# Fitting a minibinder to protein-L-isoaspartate O-methyltransferase

How can a small helical protein grip a surface where greasy, polar and charged groups lie side by side? It has to cover the hydrocarbon without leaving buried polar groups short of partners. That is the problem at this site on protein-L-isoaspartate O-methyltransferase from Pseudomonadota, and the starting point is a 63-residue minibinder. Every structure and outcome here is computed, and none comes from measurement.

Target sequence: MNIEKARFNMVEQQIRPWDVLDLDVLELLFVVKREAFVPAEYQSLAFADTEIPLPGDEHMLSPKMEARILQEVAVKKHENVLEIGAGSGYMAALLAYKARHVTTVEIDPALKEMAARNLAAFGVANVDVELGNGAQGWPGAAGNAQYDVIVMSGSLPVLPDSVLQQLKVGGRLFAIVGEAPVMSAQIITRVSDTAYSSAKIFETSVKALRGALTPSQFKF

Starting binder: MSIVDFFVLKVKYHDFTDEELELVFSILLKQHGYNLSEEEYDKLFEEFRKIAKKYMKERKKKE

Predicted starting complex, target first:
């Protein structure tokens, strides 16, 4: 396989047509080598429009989903980012190239080790990979951490208020909210101490984050 | 759009061997929740493989 030809075809024929228009995002996909984060048994599929399997019945998000998330949260180099669901570490690497610092939280110890190993091997220094359940947020050692950007790298039936409260004013959160077969990908912005705005950006279906709260029983 | 047409869109710009095409086909079936009989699998995979290989041949002619 000609890796650079396959990468070019992924970007130009698979990702760009899916409304990924930011040139800095598209250029970054040539710098942060996706195959460095793909398990050895799936290396030949690194650039396919699919969710690559990971240990524990988990999956990488598809390449176009990762690129679209990166575009929509619009990370700036002074900003601190929280990611929930490290997976292979690839999304954390993309975020880290644009951010001041990334904290990525992974509930599965094997995936936490994989993400840390992949990030270290790729030379990504401004990422901390934490073991734990981040589906309700990640308050840090002092219990009061705030983030400019939060990325939920799996779906949630309901987005907890505790996660929203960890956004700084002006901060953006990406989440895929709902249940199969159709979920809503949303950007939520904290516009003041007490107010949030949300925008649906597309519909999709992805595996739920482990540790996410199920909705309390719905009436009807 | 057929299941085969949809899956071909996922691979049509890549040069895959038959073994790689079957691997990605099986991943896509699981990802989208399809449960196929053995006869359905054989029929749909052969159609998928044939179309994917056609795209690869056409790209190589232009290179």

Each variant is built from and compared with the parent, the best design so far. Replacements always refer to the binder.

## 1. Gln31Trp

Should we expect Gln31Trp to boost binding? No, expect a steep decline. In the parent, Gln31 on the binder's second helix hydrogen-bonds to target Thr50 and rests against target Glu51. With tryptophan, no reliable complex emerges. The rigid double ring is probably too bulky here, and it cannot reproduce the amide's hydrogen bonding.

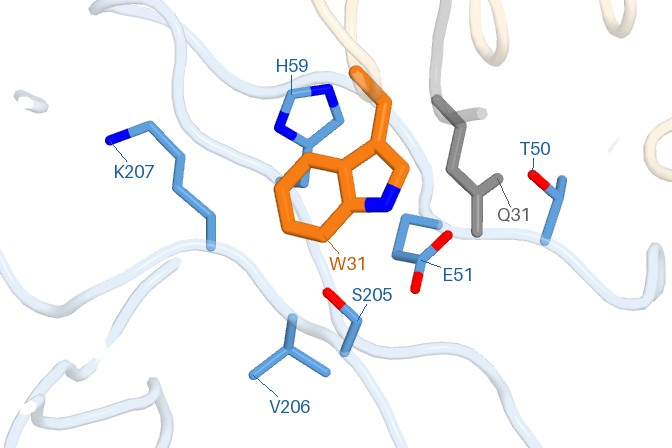
Gln31Trp near target Thr50, Glu51 and His59, with the old side chain gray, the new one orange and target residues blue. Only one of the repeated predictions is pictured each time, with dashes for its possible hydrogen bonds; only those that persist from model to model count as bonds in the text.

## 2. Leu28Lys/Lys30Leu/Glu63Ile

Is predicted binding preserved in the Leu28Lys/Lys30Leu/Glu63Ile variant? No, it is greatly reduced, and the binder's placement becomes uncertain. In the parent's second helix, Leu28 grazes target Asp49 and Thr50, while Lys30 forms a salt bridge with target Asp57. At the binder's tail, Glu63 pairs with target Lys5. Hydrocarbon side chains can make neither bridge, which may explain the loss, but the three effects cannot be separated.

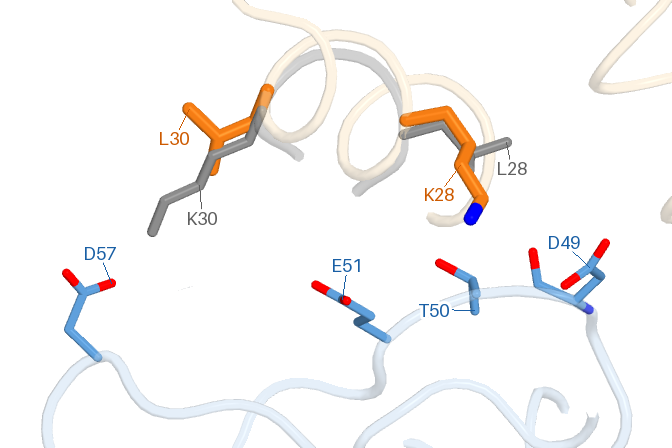
Leu28Lys and Lys30Leu overlaid on the parent's pose, with target Asp49, Thr50, Glu51 and Asp57.

## 3. Val24Leu

Is Val24Leu predicted to be a stronger binder? No, it should bind about as well. Leucine keeps the contact that valine makes from the second helix to target Leu45, and also reaches target Thr50. Elsewhere, binder His14 gains contact with target Met10, but binder Lys10 loses its backbone hydrogen bond to target Asp49, and binder Gln31 leaves target Glu51. Gains and losses appear to cancel, and the parent stays.

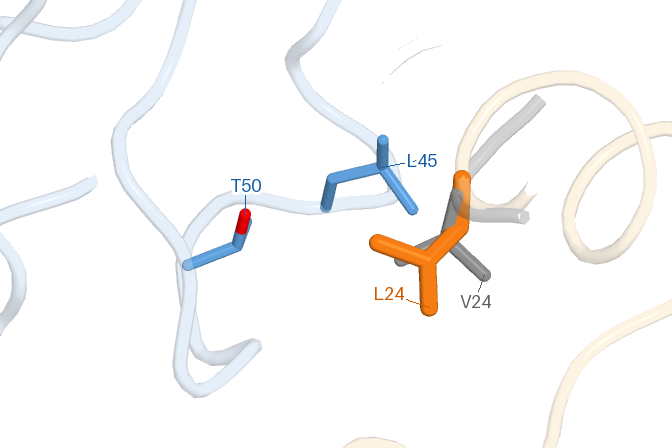
Val24Leu beside target Leu45 and Thr50.

## 4. Ile27Phe

Should we expect Ile27Phe to strengthen binding? No, a sharp fall is likely. Ile27, in the second helix, lies against the rings of target Tyr42 and Pro53. Phenylalanine is also hydrophobic, yet this variant finds no convincing position on the target. Its long, flat side chain probably fits poorly in a space suited to compact, branched isoleucine.

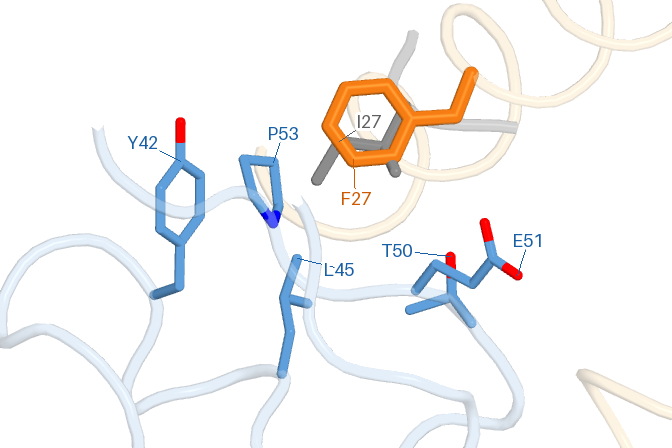
Ile27Phe overlaid on the parent's pose, near target Tyr42, Leu45 and Pro53.

## 5. Val24Ala

Does predicted binding survive Val24Ala? Yes, it is preserved and improved. Alanine still touches target Leu45, and binder His14 gains contacts with target Ala6 and Met10. The smaller side chain may let the binder settle without the lost contacts seen with leucine, and alanine also favors a helix more than valine does. This variant becomes the parent.

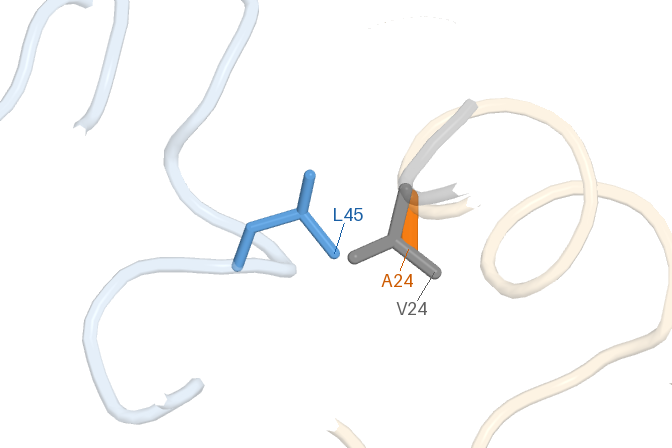
Val24Ala beside target Leu45.

## 6. Tyr13Trp

Does Tyr13Trp make a stronger binder in the model? Yes, stronger. In the loop after the binder's first helix, either residue makes a backbone hydrogen bond to target Asn9 and leans against target Gln13. The unchanged contacts do not explain the gain, though the broader ring may cover the glutamine more fully. Trp13 is carried forward.

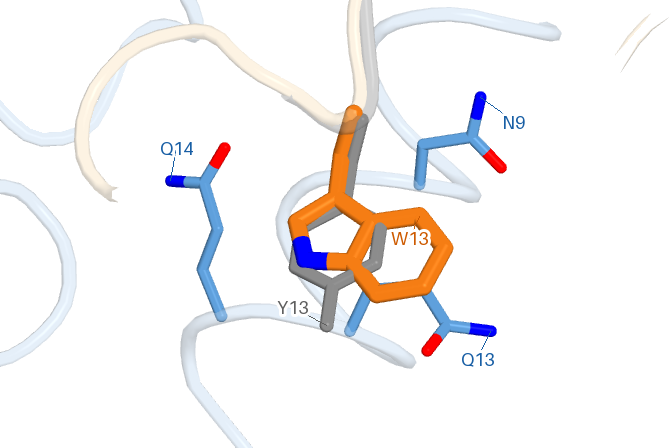
Tyr13Trp with target Asn9, Gln13 and Gln14.

## 7. Glu20Asp

Should we expect a boost from Glu20Asp? No, expect a large decline. Glu20, early in the second helix, sits against target Ser44. Aspartate keeps the charge and is just one methylene shorter, yet the modelled complex is no longer trustworthy. The parent's contact with the serine does not account for so large an effect.

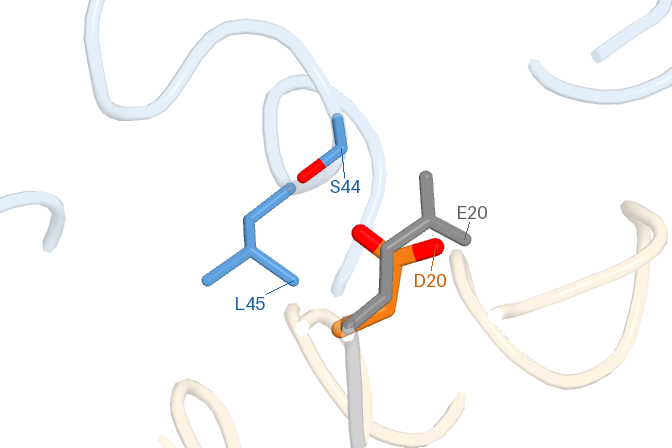
Glu20Asp overlaid on the parent's pose, near target Ser44 and Leu45.

## 8. Glu20Val

Is predicted binding preserved with Glu20Val? No, it drops sharply, and no dependable binding arrangement is found. Valine puts a branched hydrocarbon where glutamate meets the small, polar target Ser44. That may be a poor match, but loss of charge cannot be the whole story at this position, since aspartate also fares badly in this parent.

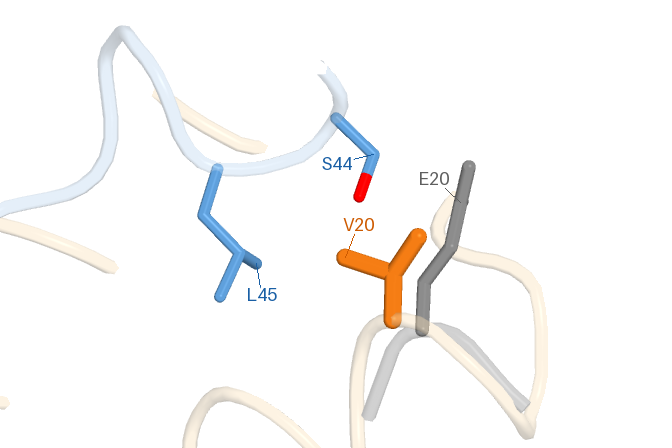
Glu20Val overlaid on the parent's pose, with target Ser44 and Leu45.

## 9. His14Gln/Glu19Lys/Glu20Asp

Is the His14Gln/Glu19Lys/Glu20Asp variant expected to bind more strongly? Yes, it is, and all three replacements pass into the new parent.

In the binder's loop, His14 touches target Ala6, Met10 and Phe47, and hydrogen-bonds to target Gln14 and the Phe47 backbone. Glutamine keeps all of this except the Met10 contact and adds a hydrogen bond to the Ala6 backbone, a job well suited to its flexible amide. Binder Trp13 now also meets target Gln14.

In the second helix, position 19 has no lasting target contact as glutamate or lysine, while Asp20 adds a hydrogen bond to its contact with target Ser44. Aspartate does poorly alone in variant 7, so its effect seems to depend on the accompanying replacements. No single one can take the credit.

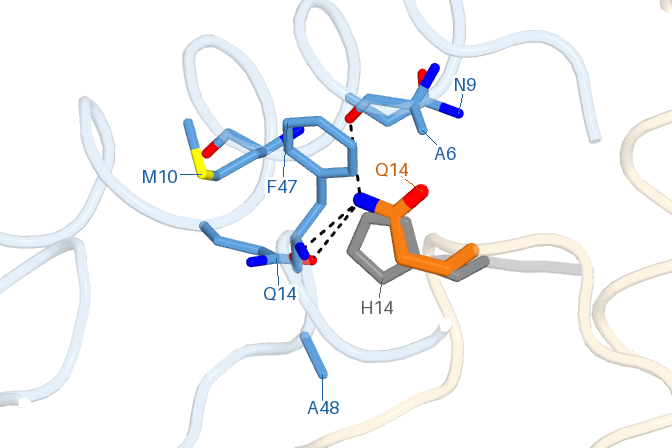
His14Gln among target Ala6, Met10, Gln14 and Phe47.

## 10. Lys10His

Should we expect Lys10His to improve binding? No, a severe decline is likely. Lys10, in the first helix, lies against target Asp49, and their backbones share a hydrogen bond. Histidine would ease any repulsion from nearby target Lys64, but the variant cannot be placed with confidence. A short, mostly neutral ring probably cannot stand in for a flexible, positive chain beside the aspartate.

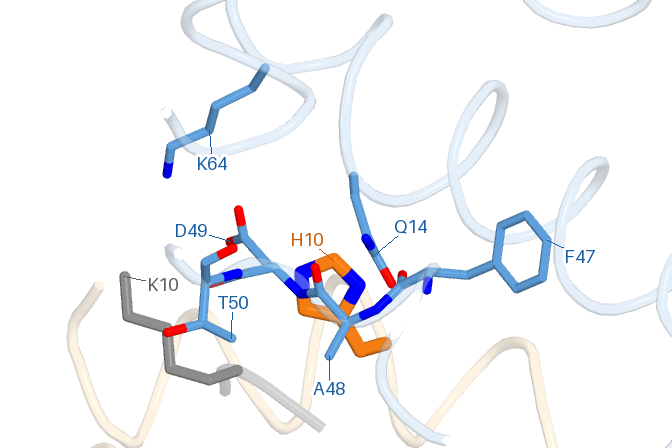
Lys10His overlaid on the parent's pose, near target Asp49 and Lys64.

## 11. Arg49Lys

Is predicted binding preserved with Arg49Lys? Yes, essentially preserved. Neither residue makes sustained contact with the target from this spot in the binder's third helix, and the charge is unchanged. With nothing gained, the parent keeps arginine.

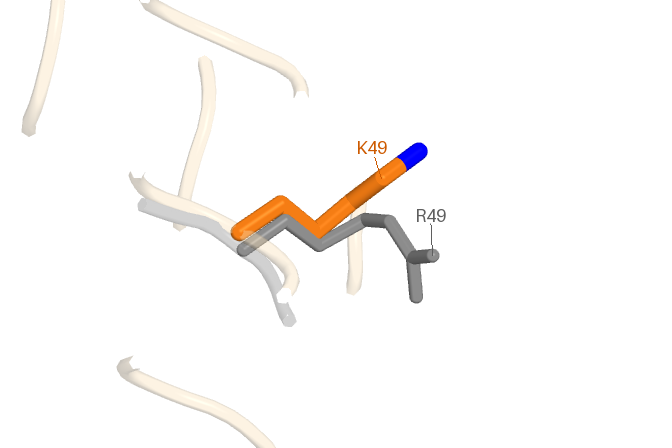
Arg49Lys, with no target residue close enough to be drawn.

## 12. Lys62Ala

Is Lys62Ala a stronger binder in the model? No, it binds about as well. Position 62, at the end of the third helix, has no regular target partner before or after the replacement, so its charge appears dispensable. The parent is unchanged.

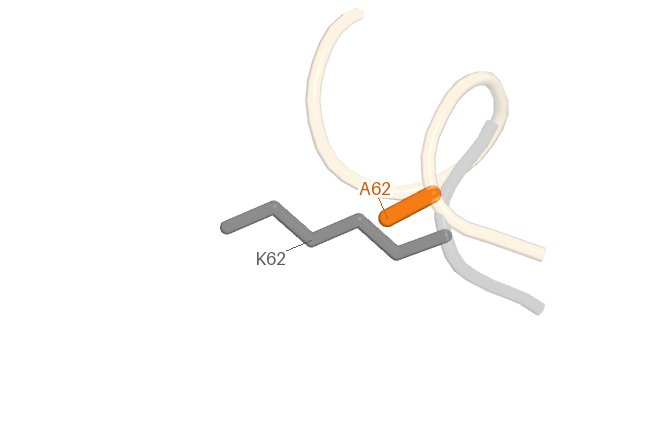
Lys62Ala, with no target residue in drawing range.

## 13. Trp13Gln

Should we expect Trp13Gln to boost binding? No, expect a major loss. Trp13 covers target Gln13 and Gln14 and makes the backbone hydrogen bond to target Asn9. With glutamine, the binder has no well-defined place on the target. Tyrosine and tryptophan both support a complex, which suggests that this loop position needs a broad aromatic face, even against polar neighbors.

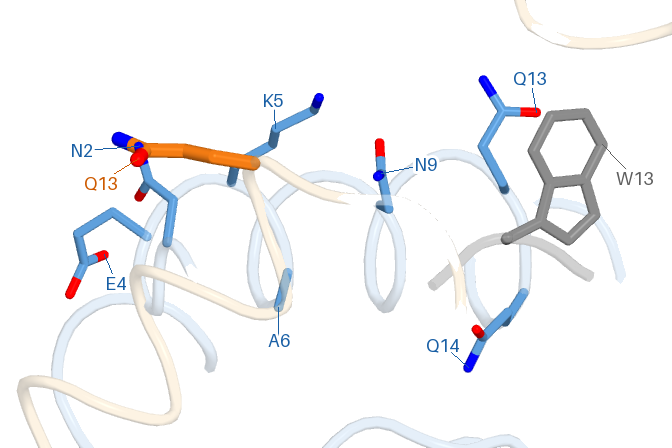
Trp13Gln overlaid on the parent's pose, near target Asn9, Gln13 and Gln14.

## 14. Ala24Gly

Is predicted binding retained with Ala24Gly? No, it is much reduced. Without alanine's methyl group, position 24 only brushes target Leu45, and the hydrogen bond between binder Gln14 and target Gln14 disappears. Glycine also tends to loosen helices. Taken with valine and leucine, this suggests that some hydrocarbon is needed here and that one methyl is enough.

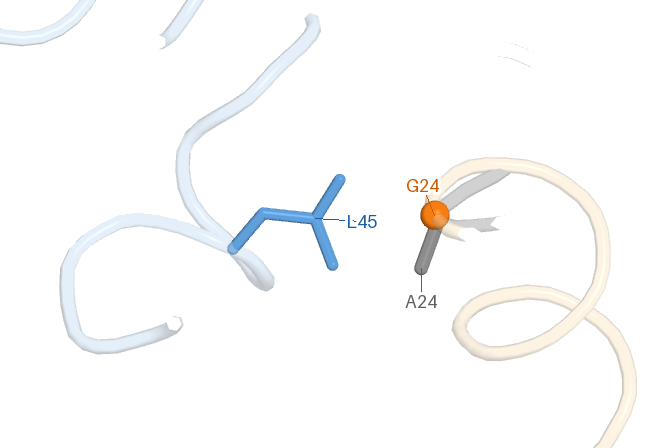
Ala24Gly beside target Leu45.

## 15. Phe16Ile/Lys30Asn/Glu63His

Is Phe16Ile/Lys30Asn/Glu63His predicted to bind more tightly? No, it should be far weaker, and it yields no credible complex. In the parent, loop residue Phe16 rests on target Leu45, while Lys30 and Glu63 pair with target Asp57 and Lys5. The variant reshapes the hydrophobic contact and removes both complementary charges. Variant 2 gives up the same two salt bridges, which hints that they matter, but neither is tested alone.

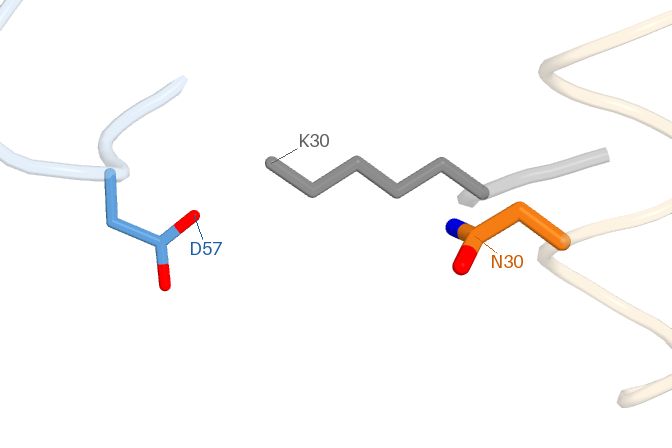
Lys30Asn overlaid on the parent's pose, with target Asp57.

## 16. Gln31Met

Should we expect Gln31Met to raise affinity? No, expect a decline. Methionine is close to glutamine in size and keeps the contact with target Glu51, but the hydrogen bond to target Thr50 is gone. That bond therefore seems useful, and the steeper fall with tryptophan in an earlier parent suggests an added cost for bulk.

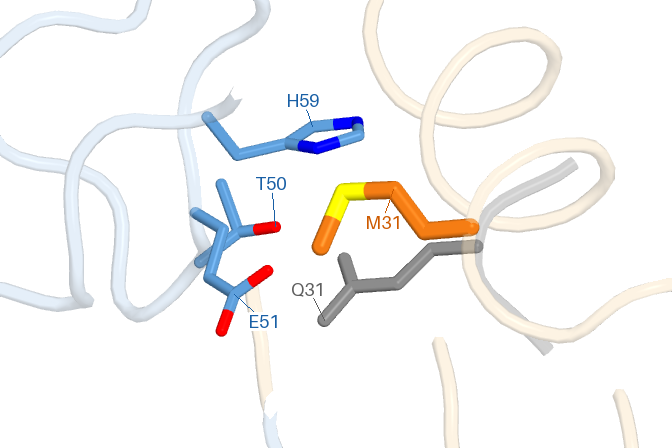
Gln31Met near target Thr50, Glu51 and His59.

## 17. Asp20Glu

Is predicted binding preserved with Asp20Glu? Yes, essentially preserved. Glutamate still touches target Ser44 but loses the hydrogen bond, which evidently adds little. The gain in variant 9 thus probably comes from His14Gln, Glu19Lys or both, with the new backbone bond from binder Gln14 a plausible contributor. The parent keeps Asp20.

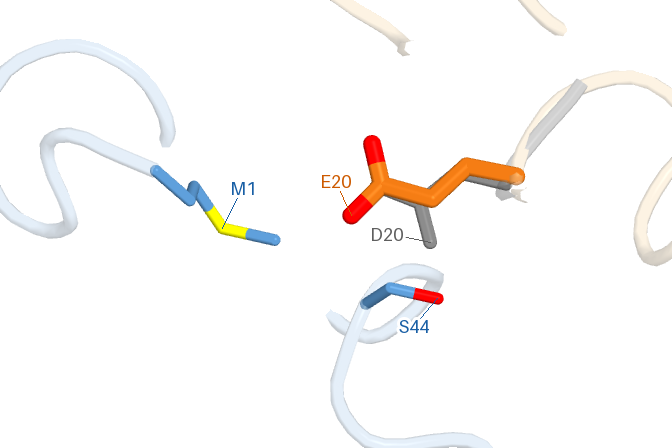
Asp20Glu with target Met1 and Ser44.

## What this target asks of a binder

The best design is variant 9, which differs from the start by Tyr13Trp/His14Gln/Glu19Lys/Glu20Asp/Val24Ala. It is predicted to bind far better, with a confidently modelled interface.

Final binder: MSIVDFFVLKVKWQDFTDKDLELAFSILLKQHGYNLSEEEYDKLFEEFRKIAKKYMKERKKKE

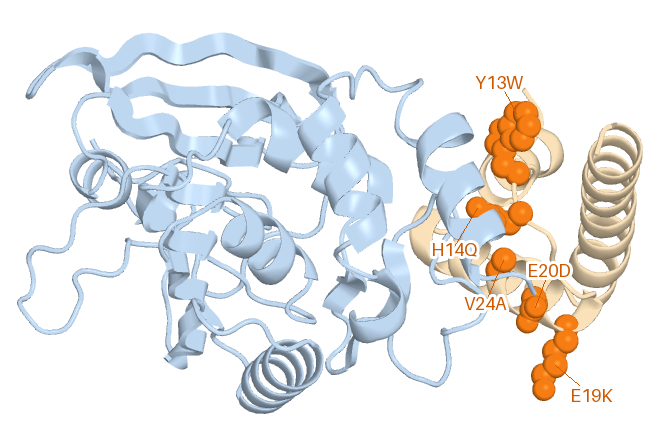
The final complex, with the target pale blue, the binder pale orange and side chains that differ from the start as orange spheres.

The predictions favor a closely fitted hydrophobic patch over target Tyr42, Leu45 and Pro53, supplied by binder Phe16, Leu23, Ala24 and Ile27. Position 24 does best with alanine, and position 27 prefers isoleucine to phenylalanine. In the binder's loop, they favor a large aromatic at 13 against target Gln13 and Gln14, followed by a residue that can hydrogen-bond to the target's backbone, as glutamine does.

Around this patch, the favored binder has lysine at 10 beside target Asp49, glutamine at 31 bonded to target Thr50, and an acidic residue at 20 by target Ser44, with aspartate tolerated only in the later background. It also pairs Lys30 with target Asp57, and Asp15 and Glu63 with target Lys5, though the worth of each bridge is unknown. Binder positions 49 and 62 accept the replacements tried without benefit.

The predictions argue against bulky rings at binder positions 27 and 31, glycine at 24, histidine at 10, glutamine in place of the ring at 13, and hydrophobic substitutes for the polar residues at 20 and 31.